A glycine, bare of any side chain, sits in a loop between two prolines on today's target, the tRNA (cytidine(34)-2'-O)-methyltransferase of a Methylocystaceae bacterium. Around it lies a site built mostly of loops.

Here is the target: MHQLTLALYQPDIPQNAGTMLRACACLGFQAAIIGPTGFPAADRNFRRAGMDYLDQLTISRHISFESFQHWRKSTQQGSQARRLILLSTKAEGSYLDLAYQPDDILMVGRESAGVPEEVAAASDAVVKIPLTPAARSLNVALAAAIVMGEALRQLRPESADSRLQTEVWRHG

And here is our starting minibinder, 80 residues long: QDLPKNMTPSDIRALAERLREMAERFERGEASEPQREALKYILSQYKAVREKYPEVLKDPKTGEYDLSLEELIRRVEKDL

A model of the two together, with the target as the first chain:
């Protein structure tokens, strides 16, 4: 079974990491944590943010980006490459313009520091969420959820062609 | 906290580089309170690694640790 993955690059804020992993469990993503992390796996705020959903989730833990890259390449199935897609405010292209694939790995960077240049260069694609001109940034968990939602929208069978069934409100 | 098993020299140096980056940001006043807690954790991991794998972190020609990092650690610990 093919399944999208969310990869967290060197997360420092346990609440954000827990929230993103909860989103993975709720939305059917697998998760990868790329160390070194800024908090232990037993961190109370991380576990509280993830609640009981973390028990439903397969989380691969990688001590470094190099280790994650070896894992990523070793889990390739058939002719499908497991693409690494970086979400970055520095990207030129919108997350809406990328055609997602079932085994894609979406990666988010550190909350205030993103990812090193060599990590960005190792990514197969880099996408951004276009923001209004006055906006500075989004919380990383919100940004992840937005891109996850678009990937799911594209990959769900026939969902884009489904007619909306709406209750008609009458004036009278 | 327990260290990952079978850390390579590359993994160990990556931890040291992460510590330096975080400590420098903290010293510049650019670390939020959660990032300060992350720095405390990363520092504890670095110390465990340094005790378990001292030769990986030492300059092979001098036998000494990176003095700039060690001094940075000393300064930062006073404020943590």
């Amino acid at each position: 079974m093919h399944q999208l993955t969310l990869a967290l690059y060197q997360p420092d804020i346990p609440q954000n990491a827990g929230t993103m992993l909860r989103a993975c469990a709720c939305l059917g993503f697998q998760a990868a944590i790329i160390g070194p992390t800024g908090f232990p796996a037993a961190d109370r705020n991380f576990r509280r943010a993830g609640m009981d959903y973390l028990d439903q989730l397969t989380i691969s833990r990688h001590i470094s980006f190099e280790s994650f890259q070896h894992w990523r390449k070793s889990t390739q199935q058939g002719s499908q490459a497991r693409r690494l897609i970086l979400l970055s405010t520095k990207a030129e292209g919108s997350y809406l313009d990328l055609a997602y694939q079932p085994d894609d790995i979406l990666m988010v960077g550190r909350e205030s520091a993103g990812v090193p240049e060599e990590v960005a260069a190792a990514s197969d694609a880099v996408v951004k969420i276009p923001l209004t001109p006055a906006a500075r940034s989004l919380n990383v968990a919100l940004a992840a959820a937005i891109v996850m939602g678009e990937a799911l929208r594209q990959l769900r069978p026939e969902s884009a062609d489904s007619r909306l069934q709406t209750e008609v409100w009458r004036h009278g | 906290q327990d260290l990952p098993k079978n850390m390579t020299p590359s993994d160990i140096r990556a931890l040291a580089e992460r510590l330096r980056e975080m400590a420098e940001r903290f010293e510049r006043g650019e670390a939020s309170e959660p990032q300060r807690e992350a720095l405390k954790y990363i520092l504890s991991q670095y110390k465990a690694v340094r005790e378990k794998y001292p030769e990986v972190l030492k300059d092979p020609k001098t036998g000494e640790y990176d003095l700039s990092l060690e001094e940075l650690i000393r300064r930062v610990e006073k404020d943590l």

Every structure and binding verdict you will meet is a computed prediction, untested by experiment.

The binder's first helix runs past target Pro36, with charged side chains reaching target Asp12 and Arg110. Its second helix lies against that glycine, target Gly38, and its neighbours. Each candidate changes the best design so far and is compared with it.

We begin with L15M, in the first helix: a probable improvement, and we keep it. Methionine rests against target Pro36, as leucine did, and binder Arg25 gains a contact with target Ala113. Perhaps the unbranched, flexible chain settles more comfortably on the proline ring.

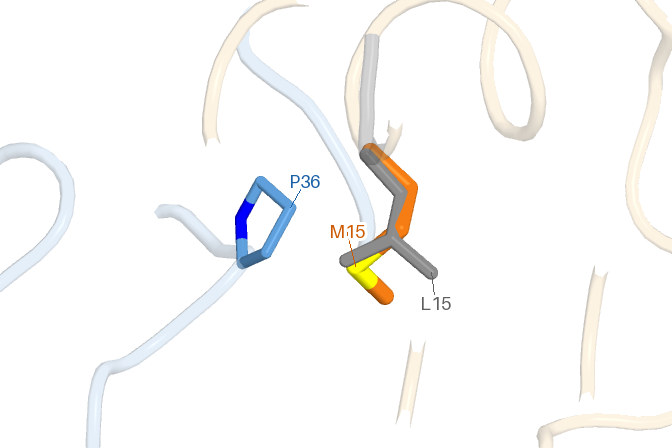
L15M beside target Pro36, with the old side chain in gray, the new in orange and the target in blue, as in all close-ups. Dashes in these pictures mark polar contacts in a single prediction; the discussion ignores those that don't recur across predictions.

D11T with M15K is predicted to destabilize the complex greatly. Binder Asp11, in the first helix, lies against target Ile63 and hydrogen-bonds to target Ser64 and Ser67; threonine loses those bonds and only grazes Ile63. Lysine still reaches target Pro36, but brings a charge to a nonpolar contact. Either could be responsible, and we keep neither.

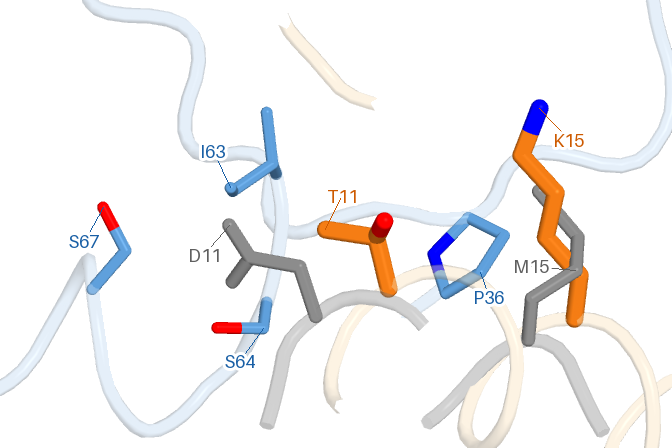
D11T and M15K with target Pro36, Ile63, Ser64 and Ser67.

With E17R and Q35Y, the binder is likely tighter, and both go forward. In the first helix, a glutamate close to target Glu118 becomes an arginine paired with target Glu66. In the second, tyrosine gives up glutamine's hydrogen bond to target Ser112 and merely brushes it and Asp12. Trading repulsion for attraction is a tempting explanation, but we cannot separate the changes.

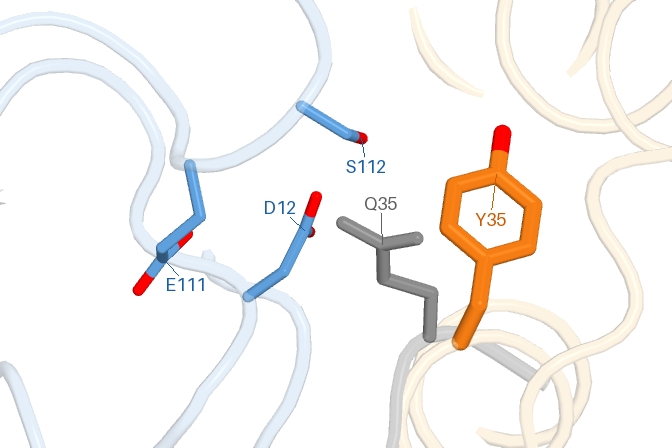
Q35Y near target Asp12, Glu111 and Ser112.

Carrying R25F and V49A, the binder is greatly impaired in predicted binding, so we drop both. Arg25, in the first helix, hydrogen-bonds to the backbone of target Ser112 and touches Ala113. Phenylalanine leans on Ser112 but cannot make that bond. Position 49, in the second helix, has no lasting target contact either way, so any effect there would be indirect.

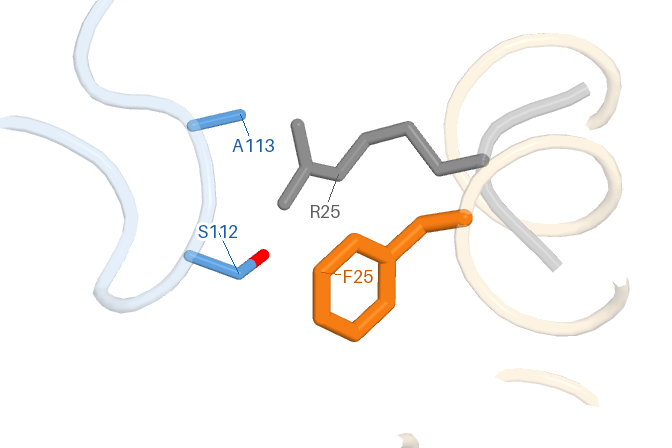
R25F beside target Ser112 and Ala113.

Now M15L with R25F. The computed verdict is strongly destabilizing, and neither stays. Leucine still meets target Pro36, phenylalanine again gives up the backbone bond to target Ser112, and binder Arg18 loses a hydrogen bond to target Gln10. The pairing leaves the blame undivided.

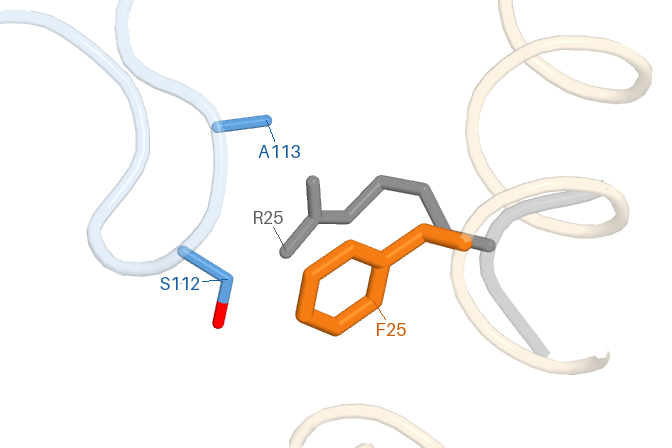
R25F, in this pairing, with target Ser112 and Ala113.

D11G with A14V is probably a large impairment, and we set it aside. Glycine removes the hydrogen bonds to target Ser64 and Ser67. Valine, one helical turn along, presses on target Pro36 and Ser64, which alanine only skimmed, while binder Met15 and Ile42 lose Pro36. The added bulk may displace its neighbours, and glycine may loosen the helix.

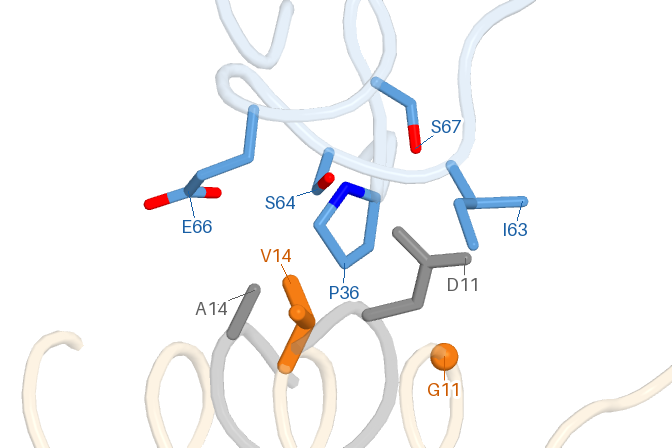
A14V and D11G with target Pro36, Ile63, Ser64, Glu66 and Ser67.

M15L alone is expected to destabilize the complex, so methionine stays. Both side chains touch target Pro36, and the contacts don't explain the difference. Still, this agrees with our first candidate, and its smaller penalty suggests that R25F added to the loss when the two were paired.

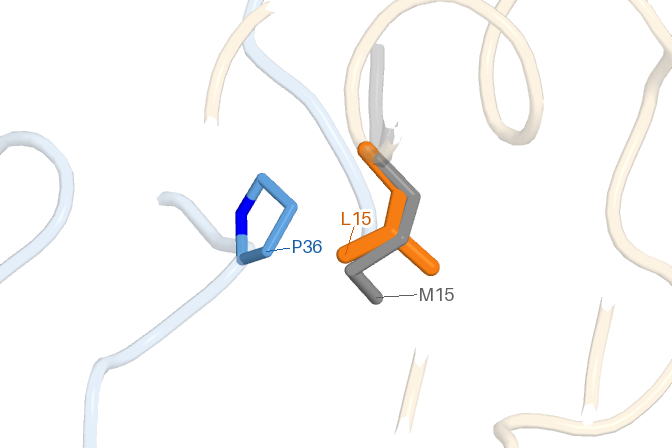
M15L against target Pro36.

With Y41R, the binder is likely far looser, and we keep tyrosine. From the second helix, its ring covers target Gly38, Phe39 and Pro40. With arginine, the binder cannot be placed reliably at all. I infer that this exposed stretch of loop suits a broad ring better than a flexible, charged chain.

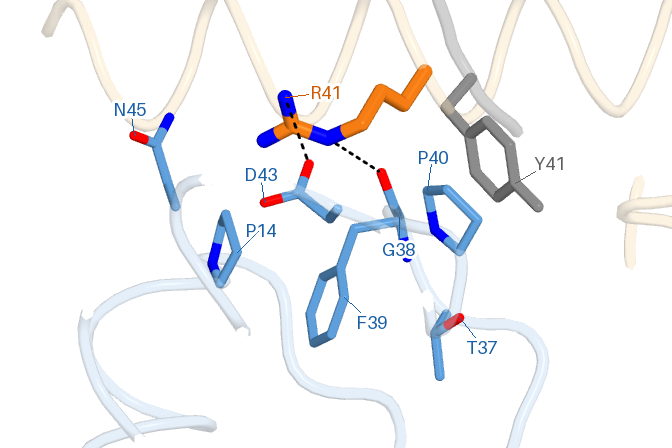
Y41R with target Pro14, Thr37 to Pro40, Asp43 and Asn45.

Carrying K5R and Y41I, the binder is severely impaired in modelled binding, so both are discarded. Lys5, in the binder's opening loop, only brushes target Ile63, whereas Tyr41 covers the glycine loop. Again no dependable pose emerges. Greasiness alone may not replace the ring, though K5R clouds that reading.

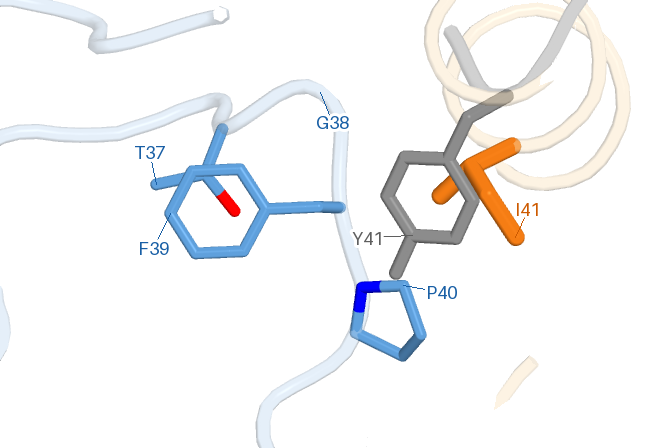
Y41I over target Thr37, Gly38, Phe39 and Pro40.

Next, Q1L with R18E. The prediction is strongly destabilizing, and we pass it over. The binder's first residue has no stable target contact. Arg18, in the first helix, bonds to the backbones of target Gln10 and Pro36 and forms a salt bridge with target Asp12. The new pose is uncertain, but glutamate could not donate those bonds and would probably repel Asp12.

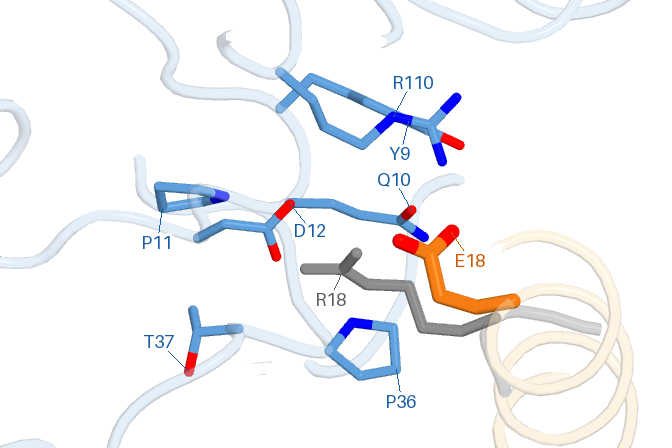
R18E, laid onto the earlier design's pose, among target Tyr9 to Asp12, Pro36, Thr37 and Arg110.

D11A with E21S is a probable large impairment, and we retain neither. Alanine still touches target Ile63 but cannot hydrogen-bond to the target's serines. Further along the first helix, serine loses Glu21's salt bridge to target Arg110. Both losses plausibly matter.

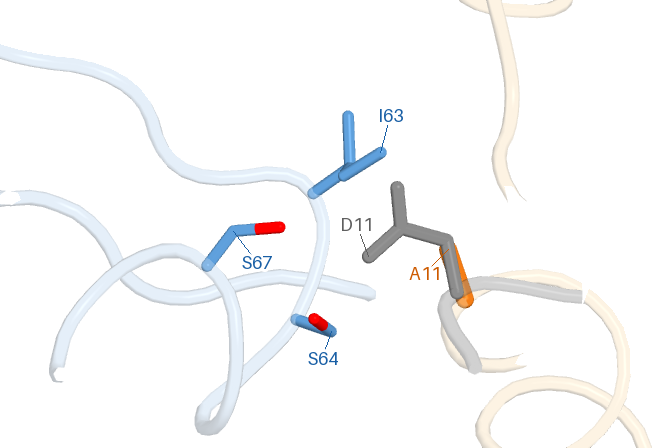
D11A beside target Ile63, Ser64 and Ser67.

A14P with E30G is computed to destabilize the complex greatly, and is dropped. Proline contacts target Pro36, but binder Arg18 no longer lies against that ring. Glycine removes a binder loop's faint contact with target Ser112. Since proline lacks the backbone hydrogen a helix needs, I suspect it distorts the first helix.

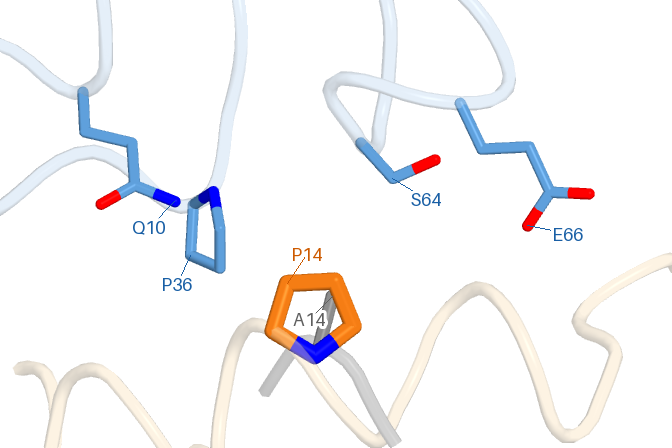
A14P near target Gln10, Pro36, Ser64 and Glu66.

With P4Y and R17E, the binder is likely far looser, so we leave both behind. Pro4, in the opening loop, nestles against target Ile63; tyrosine finds no lasting partner. Glutamate at 17 forfeits the salt bridge to target Glu66, presumably unwelcome beside that acid. Either loss could contribute.

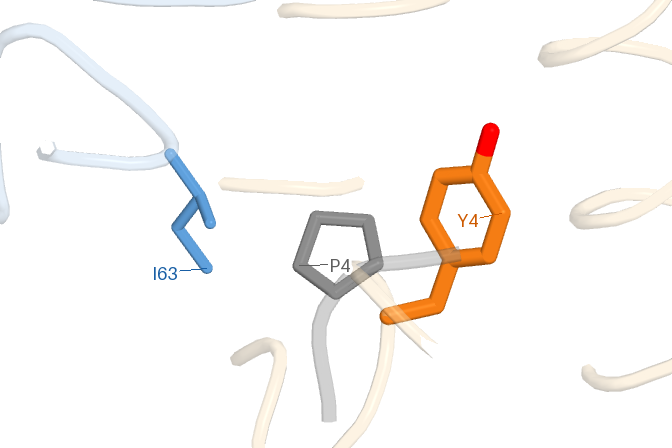
P4Y beside target Ile63.

Carrying L19A and R25F, the binder is improved in predicted binding, and we adopt both. Position 19, in the first helix, makes no sustained target contact before or after. Phenylalanine again trades the bond to target Ser112 for a resting contact. Elsewhere, binder Arg17 pairs with target Glu118, Arg18 gains a backbone bond to target Pro11, and Tyr35 settles against target Asp12, though some other contacts go. Since R25F fared badly with other partners, alanine may let the helices reseat, but we never see L19A alone.

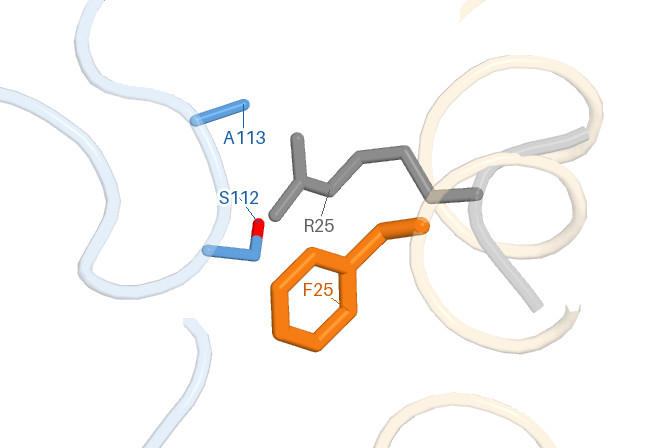
R25F, here accompanying L19A, with target Ser112 and Ala113.

Now R18Q with I42H. The modelled verdict is strongly destabilizing, and neither is kept. Glutamine is shorter than arginine and has no charge to offer target Asp12. Histidine puts a polar ring where the second helix meets target Gly38. With no trustworthy pose, these remain possible explanations.

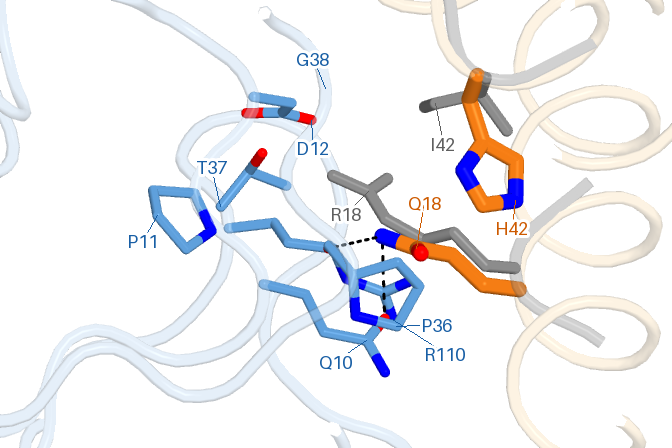
R18Q and I42H with target Gln10 to Asp12, Pro36 to Gly38, and Arg110.

E21I is a probable impairment, so glutamate stays. Isoleucine only skims target Arg110 and Ala113, and the salt bridge to Arg110 disappears, as does binder Arg17's to target Glu118. With just one change, this is good evidence that the position prefers its acid.

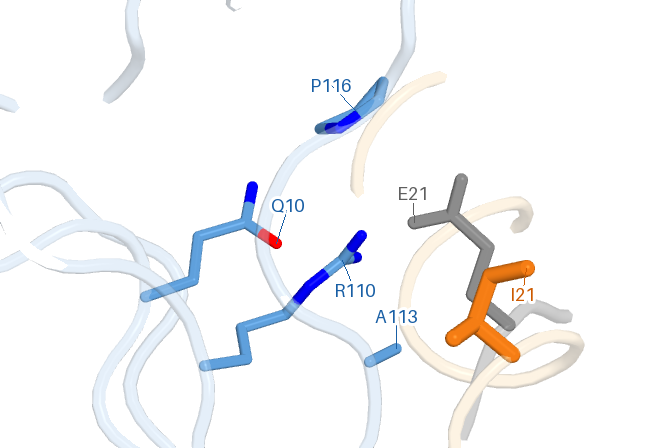
E21I near target Gln10, Arg110, Ala113 and Pro116.

R17Q with E21F is predicted to destabilize the complex, and we take neither. Glutamine loses arginine's contact with target Pro116 and its salt bridge to Glu118. Phenylalanine lies against target Arg110, as aromatic rings often do, but that apparently does not repay the lost charge pairs.

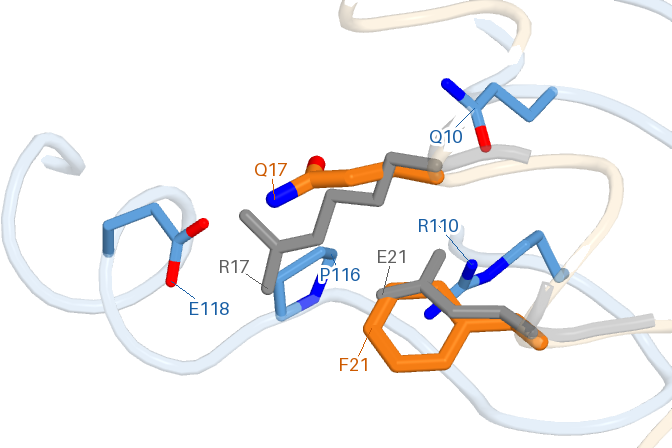
E21F and R17Q with target Gln10, Arg110, Pro116 and Glu118.

With A38E and Y41A, the binder is likely far looser, and both are rejected. In the second helix, glutamate keeps alanine's contacts with target Asp12 and Gly38 and adds backbone bonds to Gly38 and Phe39. Alanine at 41 retains only target Gly38, abandoning Thr37, Phe39 and Pro40. The new bonds seem unable to offset the missing ring, and an acid beside Asp12 may also cost something.

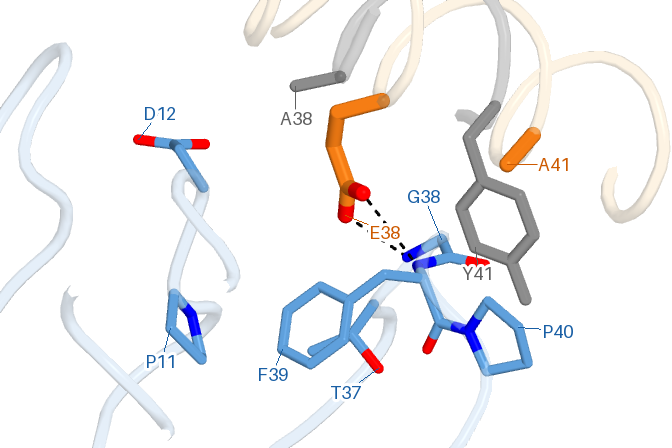
A38E and Y41A with target Pro11, Asp12 and Thr37 to Pro40.

The best design overall therefore carries L15M, E17R, L19A, R25F and Q35Y. Its modelled interface is confident, and it is predicted to bind far better than the start.

Here is its sequence: QDLPKNMTPSDIRAMARRAREMAEFFERGEASEPYREALKYILSQYKAVREKYPEVLKDPKTGEYDLSLEELIRRVEKDL

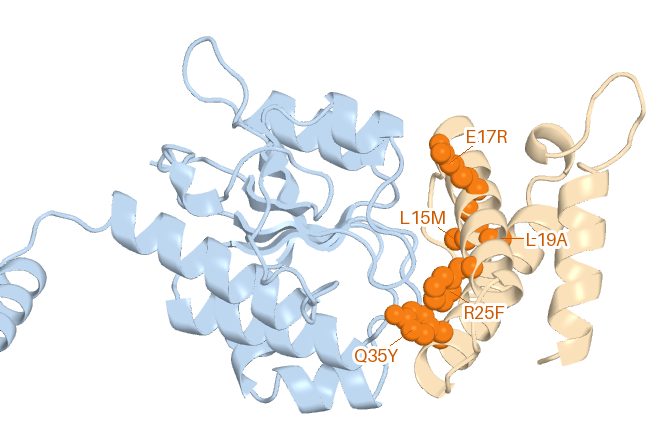
The final complex, with the target in pale blue, the binder in pale orange and the changed side chains as orange spheres.

So what does this target want? The predictions favor tyrosine at binder position 41, spread over target Thr37 to Pro40, and methionine over leucine at 15, against target Pro36. They favor complementary charges along the first helix: Arg17 for target Glu66 or Glu118, Arg18 for target Asp12 and the nearby backbone, and Glu21 for target Arg110. Binder Asp11 supplies a hydrogen-bond acceptor for target Ser64, while Pro4 rests on target Ile63.

The evidence for 41, 15 and 21 includes single changes; the rest comes from pairs. That caution covers Tyr35, which ends up against target Asp12, Ile13, Glu111 and Ser112, and Phe25, favored only alongside Ala19. The predictions argue against removing the ring at 41, neutralizing or reversing those charges, and crowding or kinking the helix at 14. They also warn us that a candidate can gain contacts and still fare worse.